# Nanobody substitutions against a YbjN domain-containing protein from Actinomycetes

Target sequence: MGEEISHREAVAEVLRAALDDSGIAWDQPSSDPWTFVAQLPGTRKLSTTCSLRVGEQTLSLNAFVVRRPDENFEEFYRWMLERNTRIYGLSYALDRLGDVYLVGRLPLSAVTPDEIDRLLGTVLENADEPFNQLLELGFASAIRREWEWRVKRGESTRNLEAFGRITGADE

Starting nanobody, numbered sequentially along the chain: EVKLVESGGGLVQPGGSLRLSCAASGSDSFLHTMGWYRQTPGKQRDLVADITIFGKTKYGDSVKGRFTISRDNTKNTVYLQMNSLKPEDTAVYYCYGQTASGEKYWGQGTQVTVSS

This is the structural model for those sequences.
Amino acid sequence: MGEEISHREAVAEVLRAALDDSGIAWDQPSSDPWTFVAQLPGTRKLSTTCSLRVGEQTLSLNAFVVRRPDENFEEFYRWMLERNTRIYGLSYALDRLGDVYLVGRLPLSAVTPDEIDRLLGTVLENADEPFNQLLELGFASAIRREWEWRVKRGESTRNLEAFGRITGADE
Amino acid sequence: EVKLVESGGGLVQPGGSLRLSCAASGSDSFLHTMGWYRQTPGKQRDLVADITIFGKTKYGDSVKGRFTISRDNTKNTVYLQMNSLKPEDTAVYYCYGQTASGEKYWGQGTQVTVSS
């Protein structure tokens, strides 16, 4: 039979084709051809970087959500832990620096085009959709200082309009 | 929470065309999948077409080649172009949307009638 294509190789081809068919920009690090780094366009964030690695037994997904929060850690992490109960296939987690990711694994036998599409949609639903809410929870002081600085200098505050509850612009 | 607002239904002759639109609104209205189901009296709702936020489409067998679904993610709006309409396409067409976690939302429905 020559060398039969491995299950791992077949899954990698399914992933590649799914990304291409969806028009998602992706690249592979030269040091690890089993990793696909995808840039998911969002509406709140410019993009969400999503790393998918085809392992020997699992497909692993890691998507950057937001850097370590500045403040309000208990409420910030509680929000994430409570939301974890409703997220399909992924969970919020912290890396060693405290940066927030969505992470998950699925067995290679579960990797289908529909499952990939669903998992990538889950990333947007939980990294992009709630982005402003996460900023309000963990970065309120930084947002307020940026607003005050821009007002003081007479600069545009247009990119802060979503945060009127914090800045006081809605009053 | 999420509201789906349909437009574009009506009466058309066999062989004619209609274009349905459905816009999603409400706070934090992210929908992984949007599309249409249709229902005739006494039957279950059948999938007409849907499209994911990434552009992956599914069509019901009876509409393939005649209907085209498309989506504008910046407007949270999905469109259904219905060509070569037949009397059997007469139904109430419901917009639907679904989150990645499986939560579903339905529009109020719009009547499409194909009759000579």

All structures and binding effects here are computed estimates that still need experimental confirmation.

## The CDR loops along the target's helical face

The predicted effect of F54Y on affinity is negligible. In the binder's CDR2, F54 lies against target I24, L120, G121 and L124. Tyrosine keeps I24 and L120, trades the others for S22 and D117, and hydrogen-bonds to D117. Binder H32 and T52 each lose a hydrogen bond to that aspartate, while binder D28 and K56 gain salt bridges to target R86 and D21, respectively. Gains and losses may cancel. The starting design remains the parent, the best design so far.

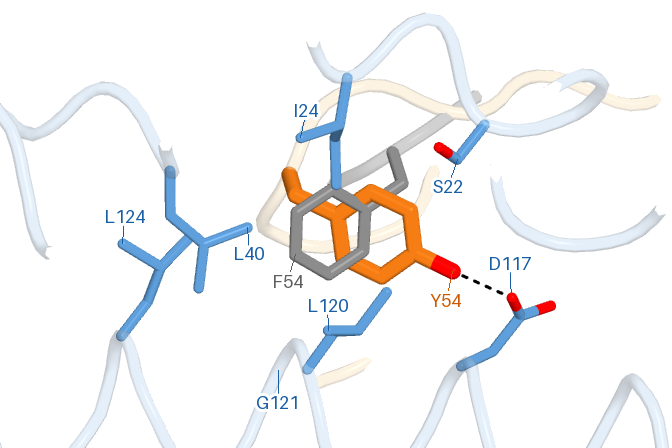
F54Y near target I24, D117, L120 and L124, with the old side chain gray, the new one orange and target residues blue. Each close-up shows one of several predicted models, with close polar atoms joined by dashes; the text counts only contacts that most of the models share.

After D28Q, the binder is predicted to hold the target about as tightly as the parent does. D28, in CDR1, sits close to the like charge of target E129, whereas glutamine only grazes E129 and R83. Any relief from repulsion may be offset by lost packing, and D28 stays.

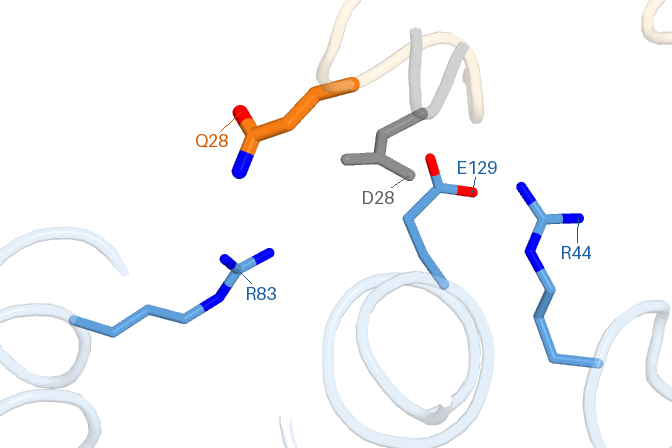
D28Q beside target R44, R83 and E129.

Together, D28F and S101P hurt predicted binding. In the parent, D28 rests against target E129, and CDR3 residue S101 brushes target R86, Y88 and E125. The variant has no reliable modelled pose. A bulky ring or a proline-constrained loop could be responsible, but the effects cannot be separated, and both substitutions are dropped.

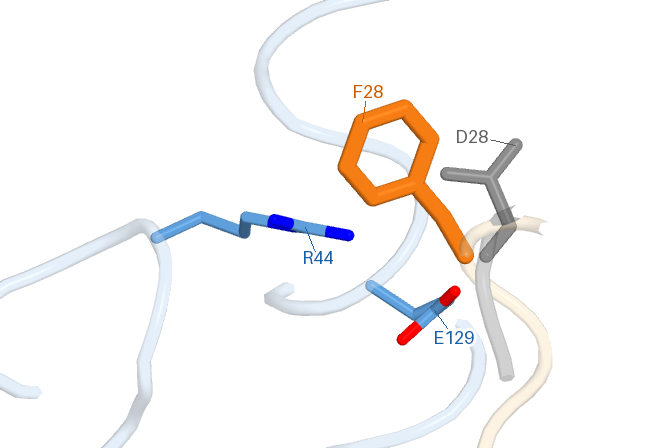
D28F near target R44 and E129, with the variant laid onto the parent's pose.

For F54D, computed binding deteriorates versus the parent. The variant cannot be placed with confidence, so its contacts are unknown. A short carboxylate is probably a poor replacement for a ring that covers the nonpolar side chains of target I24, L120 and L124. F54 stays.

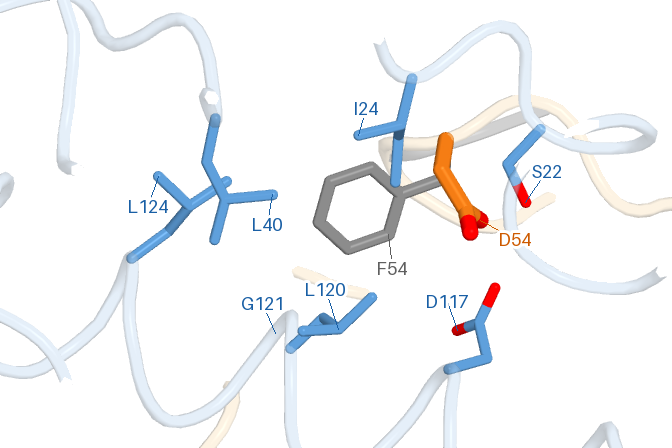
F54D laid onto the parent's pose, among target I24, L120, G121 and L124.

## CDR2 beside target P113, D114 and D117

Variant K56M has far higher predicted affinity than the parent. Binder K56 forms a salt bridge with target D114. Methionine gives that up and instead packs against P113, D114 and D117, while the backbone of binder A100 gains a hydrogen bond to target R118. Covering this end of the helix appears to be worth more than the lysine's charge pair alone. This variant becomes the parent.

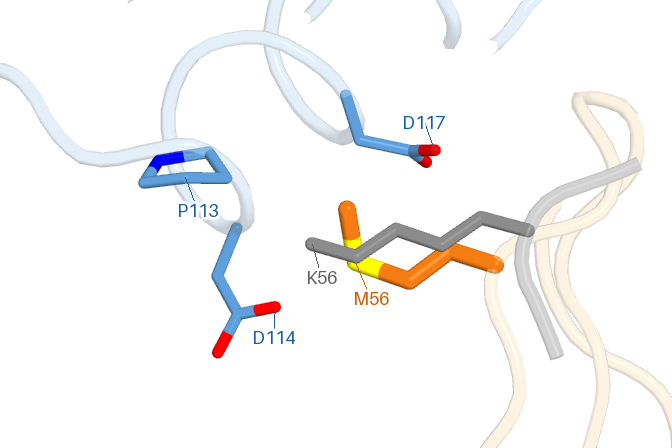
K56M beside target P113, D114 and D117.

With M56S, modelled binding comes out far weaker than for the parent, and no dependable pose emerges. Serine is presumably too short to reproduce methionine's packing on target P113, D114 and D117, and it offers no salt bridge in exchange. M56 is retained.

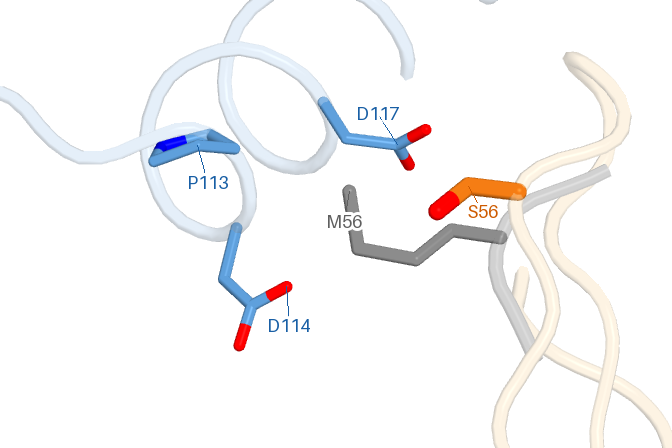
M56S with target P113, D114 and D117.

## CDR contacts from target D117 to E129

F30N is expected to have little effect on affinity. The CDR1 phenylalanine lies across target G121, L124, E125 and E129, whereas asparagine only skims target loop residues T43 and R44. The contacts do not explain why losing so much packing is tolerated. The parent is unchanged.

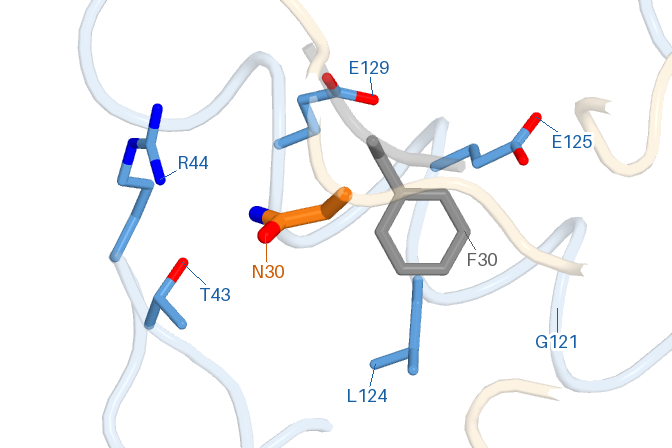
F30N near target T43, R44, L124, E125 and E129.

After S101T, the binder is predicted to hold the target far more loosely than the parent does. Binder S101 makes only glancing contact with target R86, Y88, R118 and E125, and the variant's placement is uncertain. Such light contacts do not account for the loss, though a branched side chain might disturb the shape of CDR3. Serine stays.

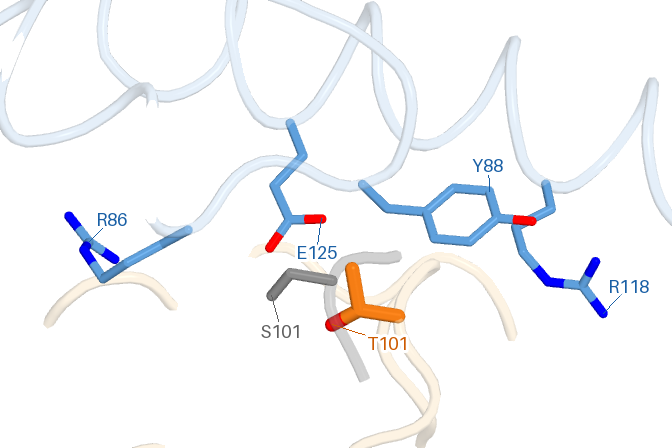
S101T among target R86, Y88, R118 and E125.

The F54L substitution greatly hurts computed binding. Leucine still meets target I24, D117 and L120 but misses G121 and L124. Packing is also lost between binder F30 and target L124, binder M56 and target D114, and binder A100 and target T122. New contacts from binder T74 to target T43, and from A100 to target Y88 and R118, apparently do not compensate. Since tyrosine is tolerated in the starting design, this site seems to prefer a broad aromatic ring. F54 is kept.

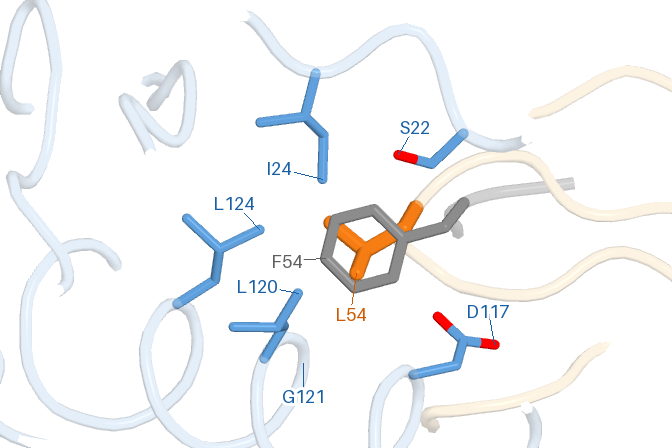
F54L among target I24, D117, L120, G121 and L124.

For A100K, predicted binding deteriorates sharply versus the parent. In CDR3, A100 nestles against target G121 and T122 while its backbone hydrogen-bonds to R118 and E125. The variant yields no trustworthy pose. Lysine may be too long for this close approach and would bring positive charge near R118. Alanine stays.

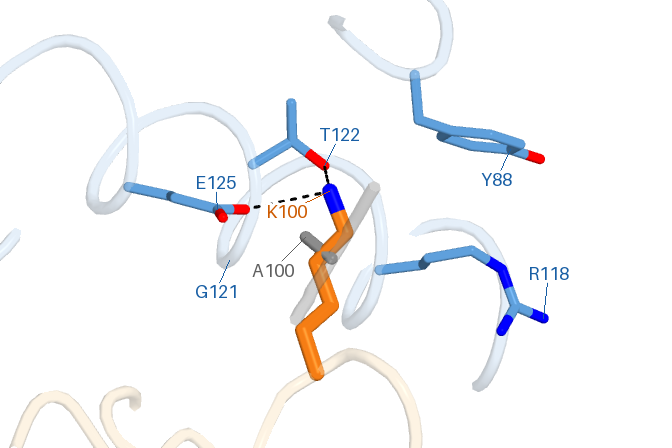
A100K near target R118, G121, T122 and E125.

Variant H32W has far lower modelled affinity than the parent. CDR1 residue H32 hydrogen-bonds to both the backbone and side chain of target D117, and rests against D117 and R118. With tryptophan, the binding geometry is unresolved. The larger ring probably cannot fit while preserving those bonds, and the substitution is discarded.

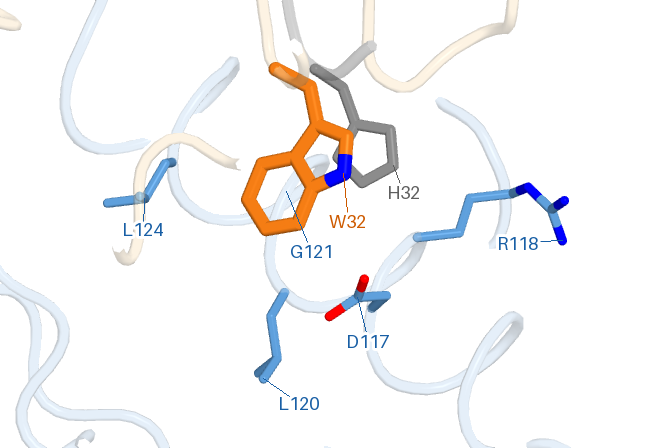
H32W beside target D117, R118, L120 and G121.

With T52H, predicted binding comes out far weaker than for the parent. In CDR2, T52 touches target D117 and supplies another hydrogen bond to it. No convincing pose is found for the variant. Histidine can also donate a hydrogen bond, but its size and reach may not suit the space that threonine fills. T52 remains.

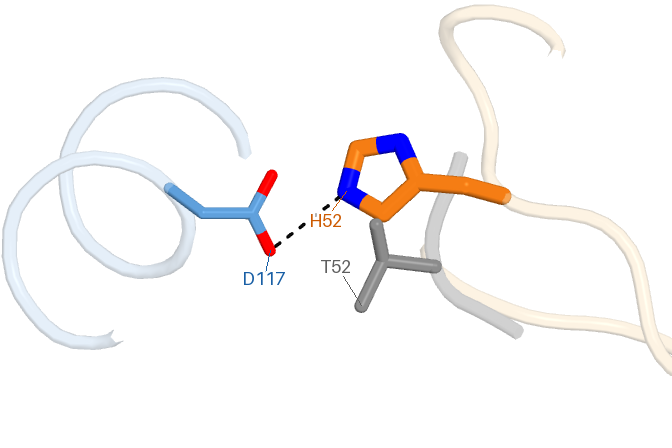
T52H beside target D117.

The predicted effect of T52K with T99Y on affinity is strongly detrimental. The pair replaces the threonine bonded to target D117 and a CDR3 threonine that lightly contacts target E125, leaving no reliable pose. Placing a positive charge near D117 is apparently not enough here, but either larger side chain could cause the loss. Neither is carried forward.

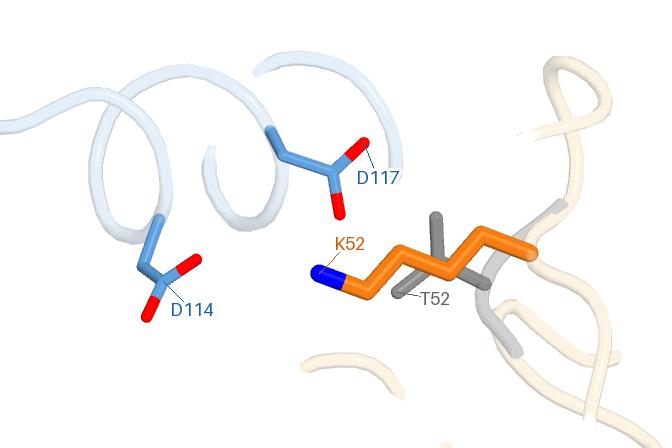
T52K near target D114 and D117.

After A100V, the modelled binder holds the target more loosely than the parent does. Valine keeps the backbone hydrogen bond to target E125 and packs against Y88, R118, G121 and E125, but loses the bond to R118 and the contact with T122. Binder H32 also loses packing on target D117, and binder K58 its salt bridge to target D114. As with lysine, extra bulk seems to disturb the close fit, and A100 stays.

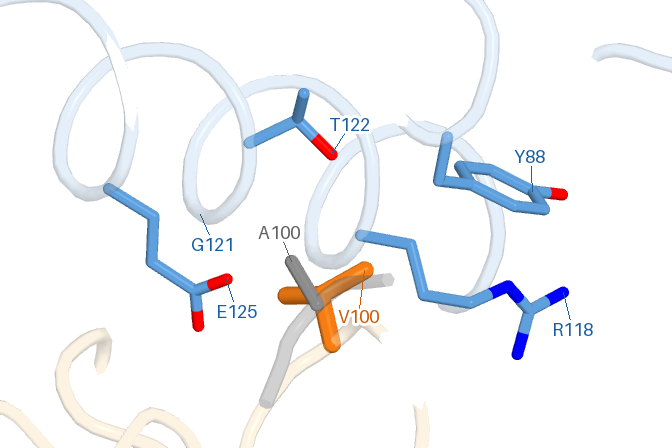
A100V among target Y88, R118, G121, T122 and E125.

## CDR1 and CDR2 at the ends of the helical face

Combining S29K and M56R helps predicted binding. At binder position 29, lysine only grazes target E129, as serine does. R56 keeps packing on target P113 and D117 and restores a salt bridge to D114. Hydrogen bonds also appear from the binder's F30 backbone to target E129 and from binder S101 to target E125. Arginine plausibly unites methionine's packing with lysine's charge, although neither substitution is tested alone. Both enter the new parent.

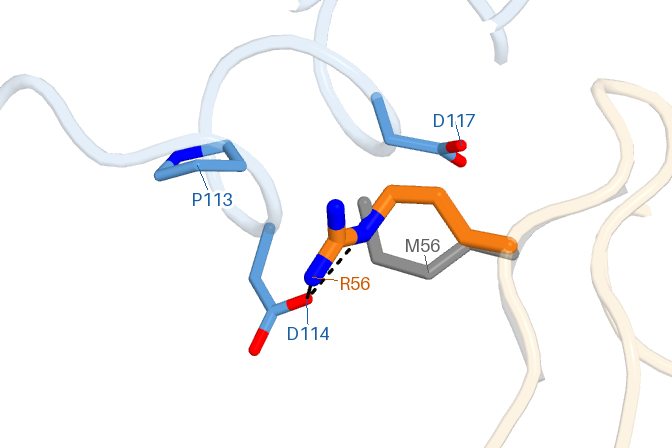
M56R beside target P113, D114 and D117.

For F30V with K58D, computed binding holds steady versus the parent. Valine loses target G121 but keeps L124, E125 and E129, including the backbone hydrogen bond to E129. In CDR2, K58D removes a salt bridge to target D114 and leaves no stable contact, while binder I53 gains packing on target L124. A benefit from one substitution could mask a cost from the other, or both could be neutral. Neither is kept.

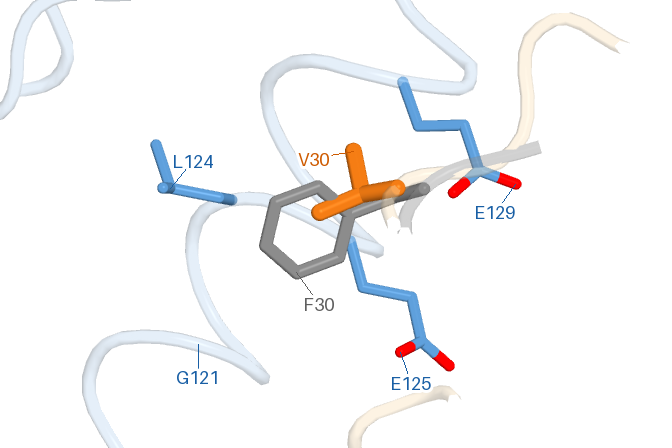
F30V near target G121, L124, E125 and E129.

Variant F30I has higher predicted affinity than the parent. Isoleucine gives up target G121 and E125 but retains packing on L124 and E129 and the backbone hydrogen bond to E129. Binder I53 now reaches target L124, and binder R56 adds packing on target D114. A compact nonpolar side chain may let CDR2 settle closer, consistent with the I53 contact in the valine variant. The F30I variant becomes the parent.

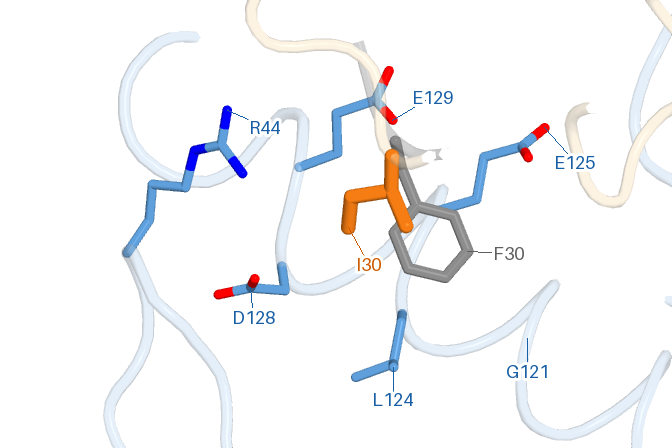
F30I among target G121, L124, E125 and E129.

With D28I, predicted binding comes out about equal to the parent's. In this parent, D28 makes a backbone hydrogen bond to target R44, and isoleucine replaces it with packing on the same residue. The exchange appears even, in keeping with the earlier tolerance of glutamine. D28 is retained.

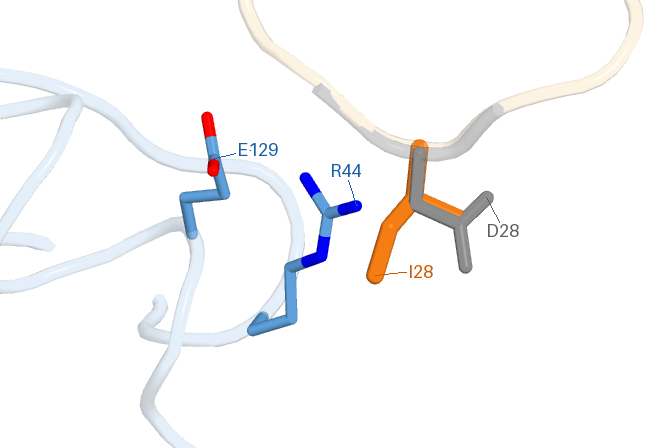
D28I beside target R44 and E129.

## The whole interface

The best design overall carries S29K, F30I and K56R, the last reached by way of methionine. It is predicted to bind far better than the starting nanobody, and its interface is modelled with confidence.

Final sequence: EVKLVESGGGLVQPGGSLRLSCAASGSDKILHTMGWYRQTPGKQRDLVADITIFGRTKYGDSVKGRFTISRDNTKNTVYLQMNSLKPEDTAVYYCYGQTASGEKYWGQGTQVTVSS

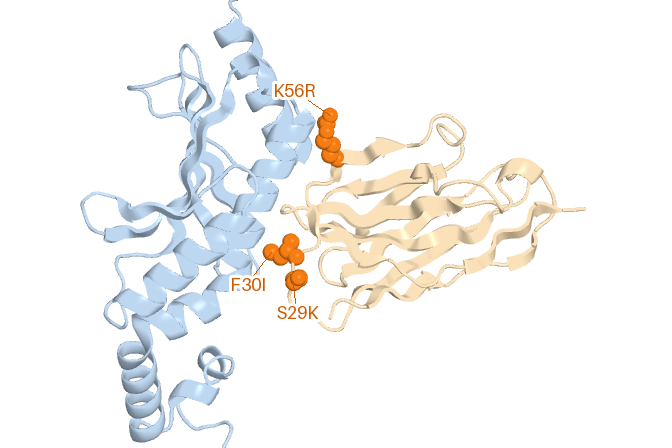
The final complex, with the target pale blue, the binder pale orange and the side chains that differ from the start as orange spheres.

The predictions favor a binder that fits closely along the target's helical stretch from P113 to E129. At the center, they favor an aromatic ring at binder position 54 over target I24, L120 and L124, with binder H32 and T52 hydrogen-bonding to target D117. In CDR3, a small A100 suits the close approach to target G121 and T122, and binder S101 is best left as serine beside target E125.

At one end, the models prefer a long side chain at binder position 56 that packs on target P113, D114 and D117. Methionine does this, as does arginine, which adds a salt bridge and is tested only alongside K29. At the other end, isoleucine is the preferred residue among those tried at binder position 30, while position 28 tolerates glutamine or isoleucine without gain.

The predictions argue against leucine or aspartate at binder position 54, serine at 56, and larger side chains at 32, 52, 100 or 101.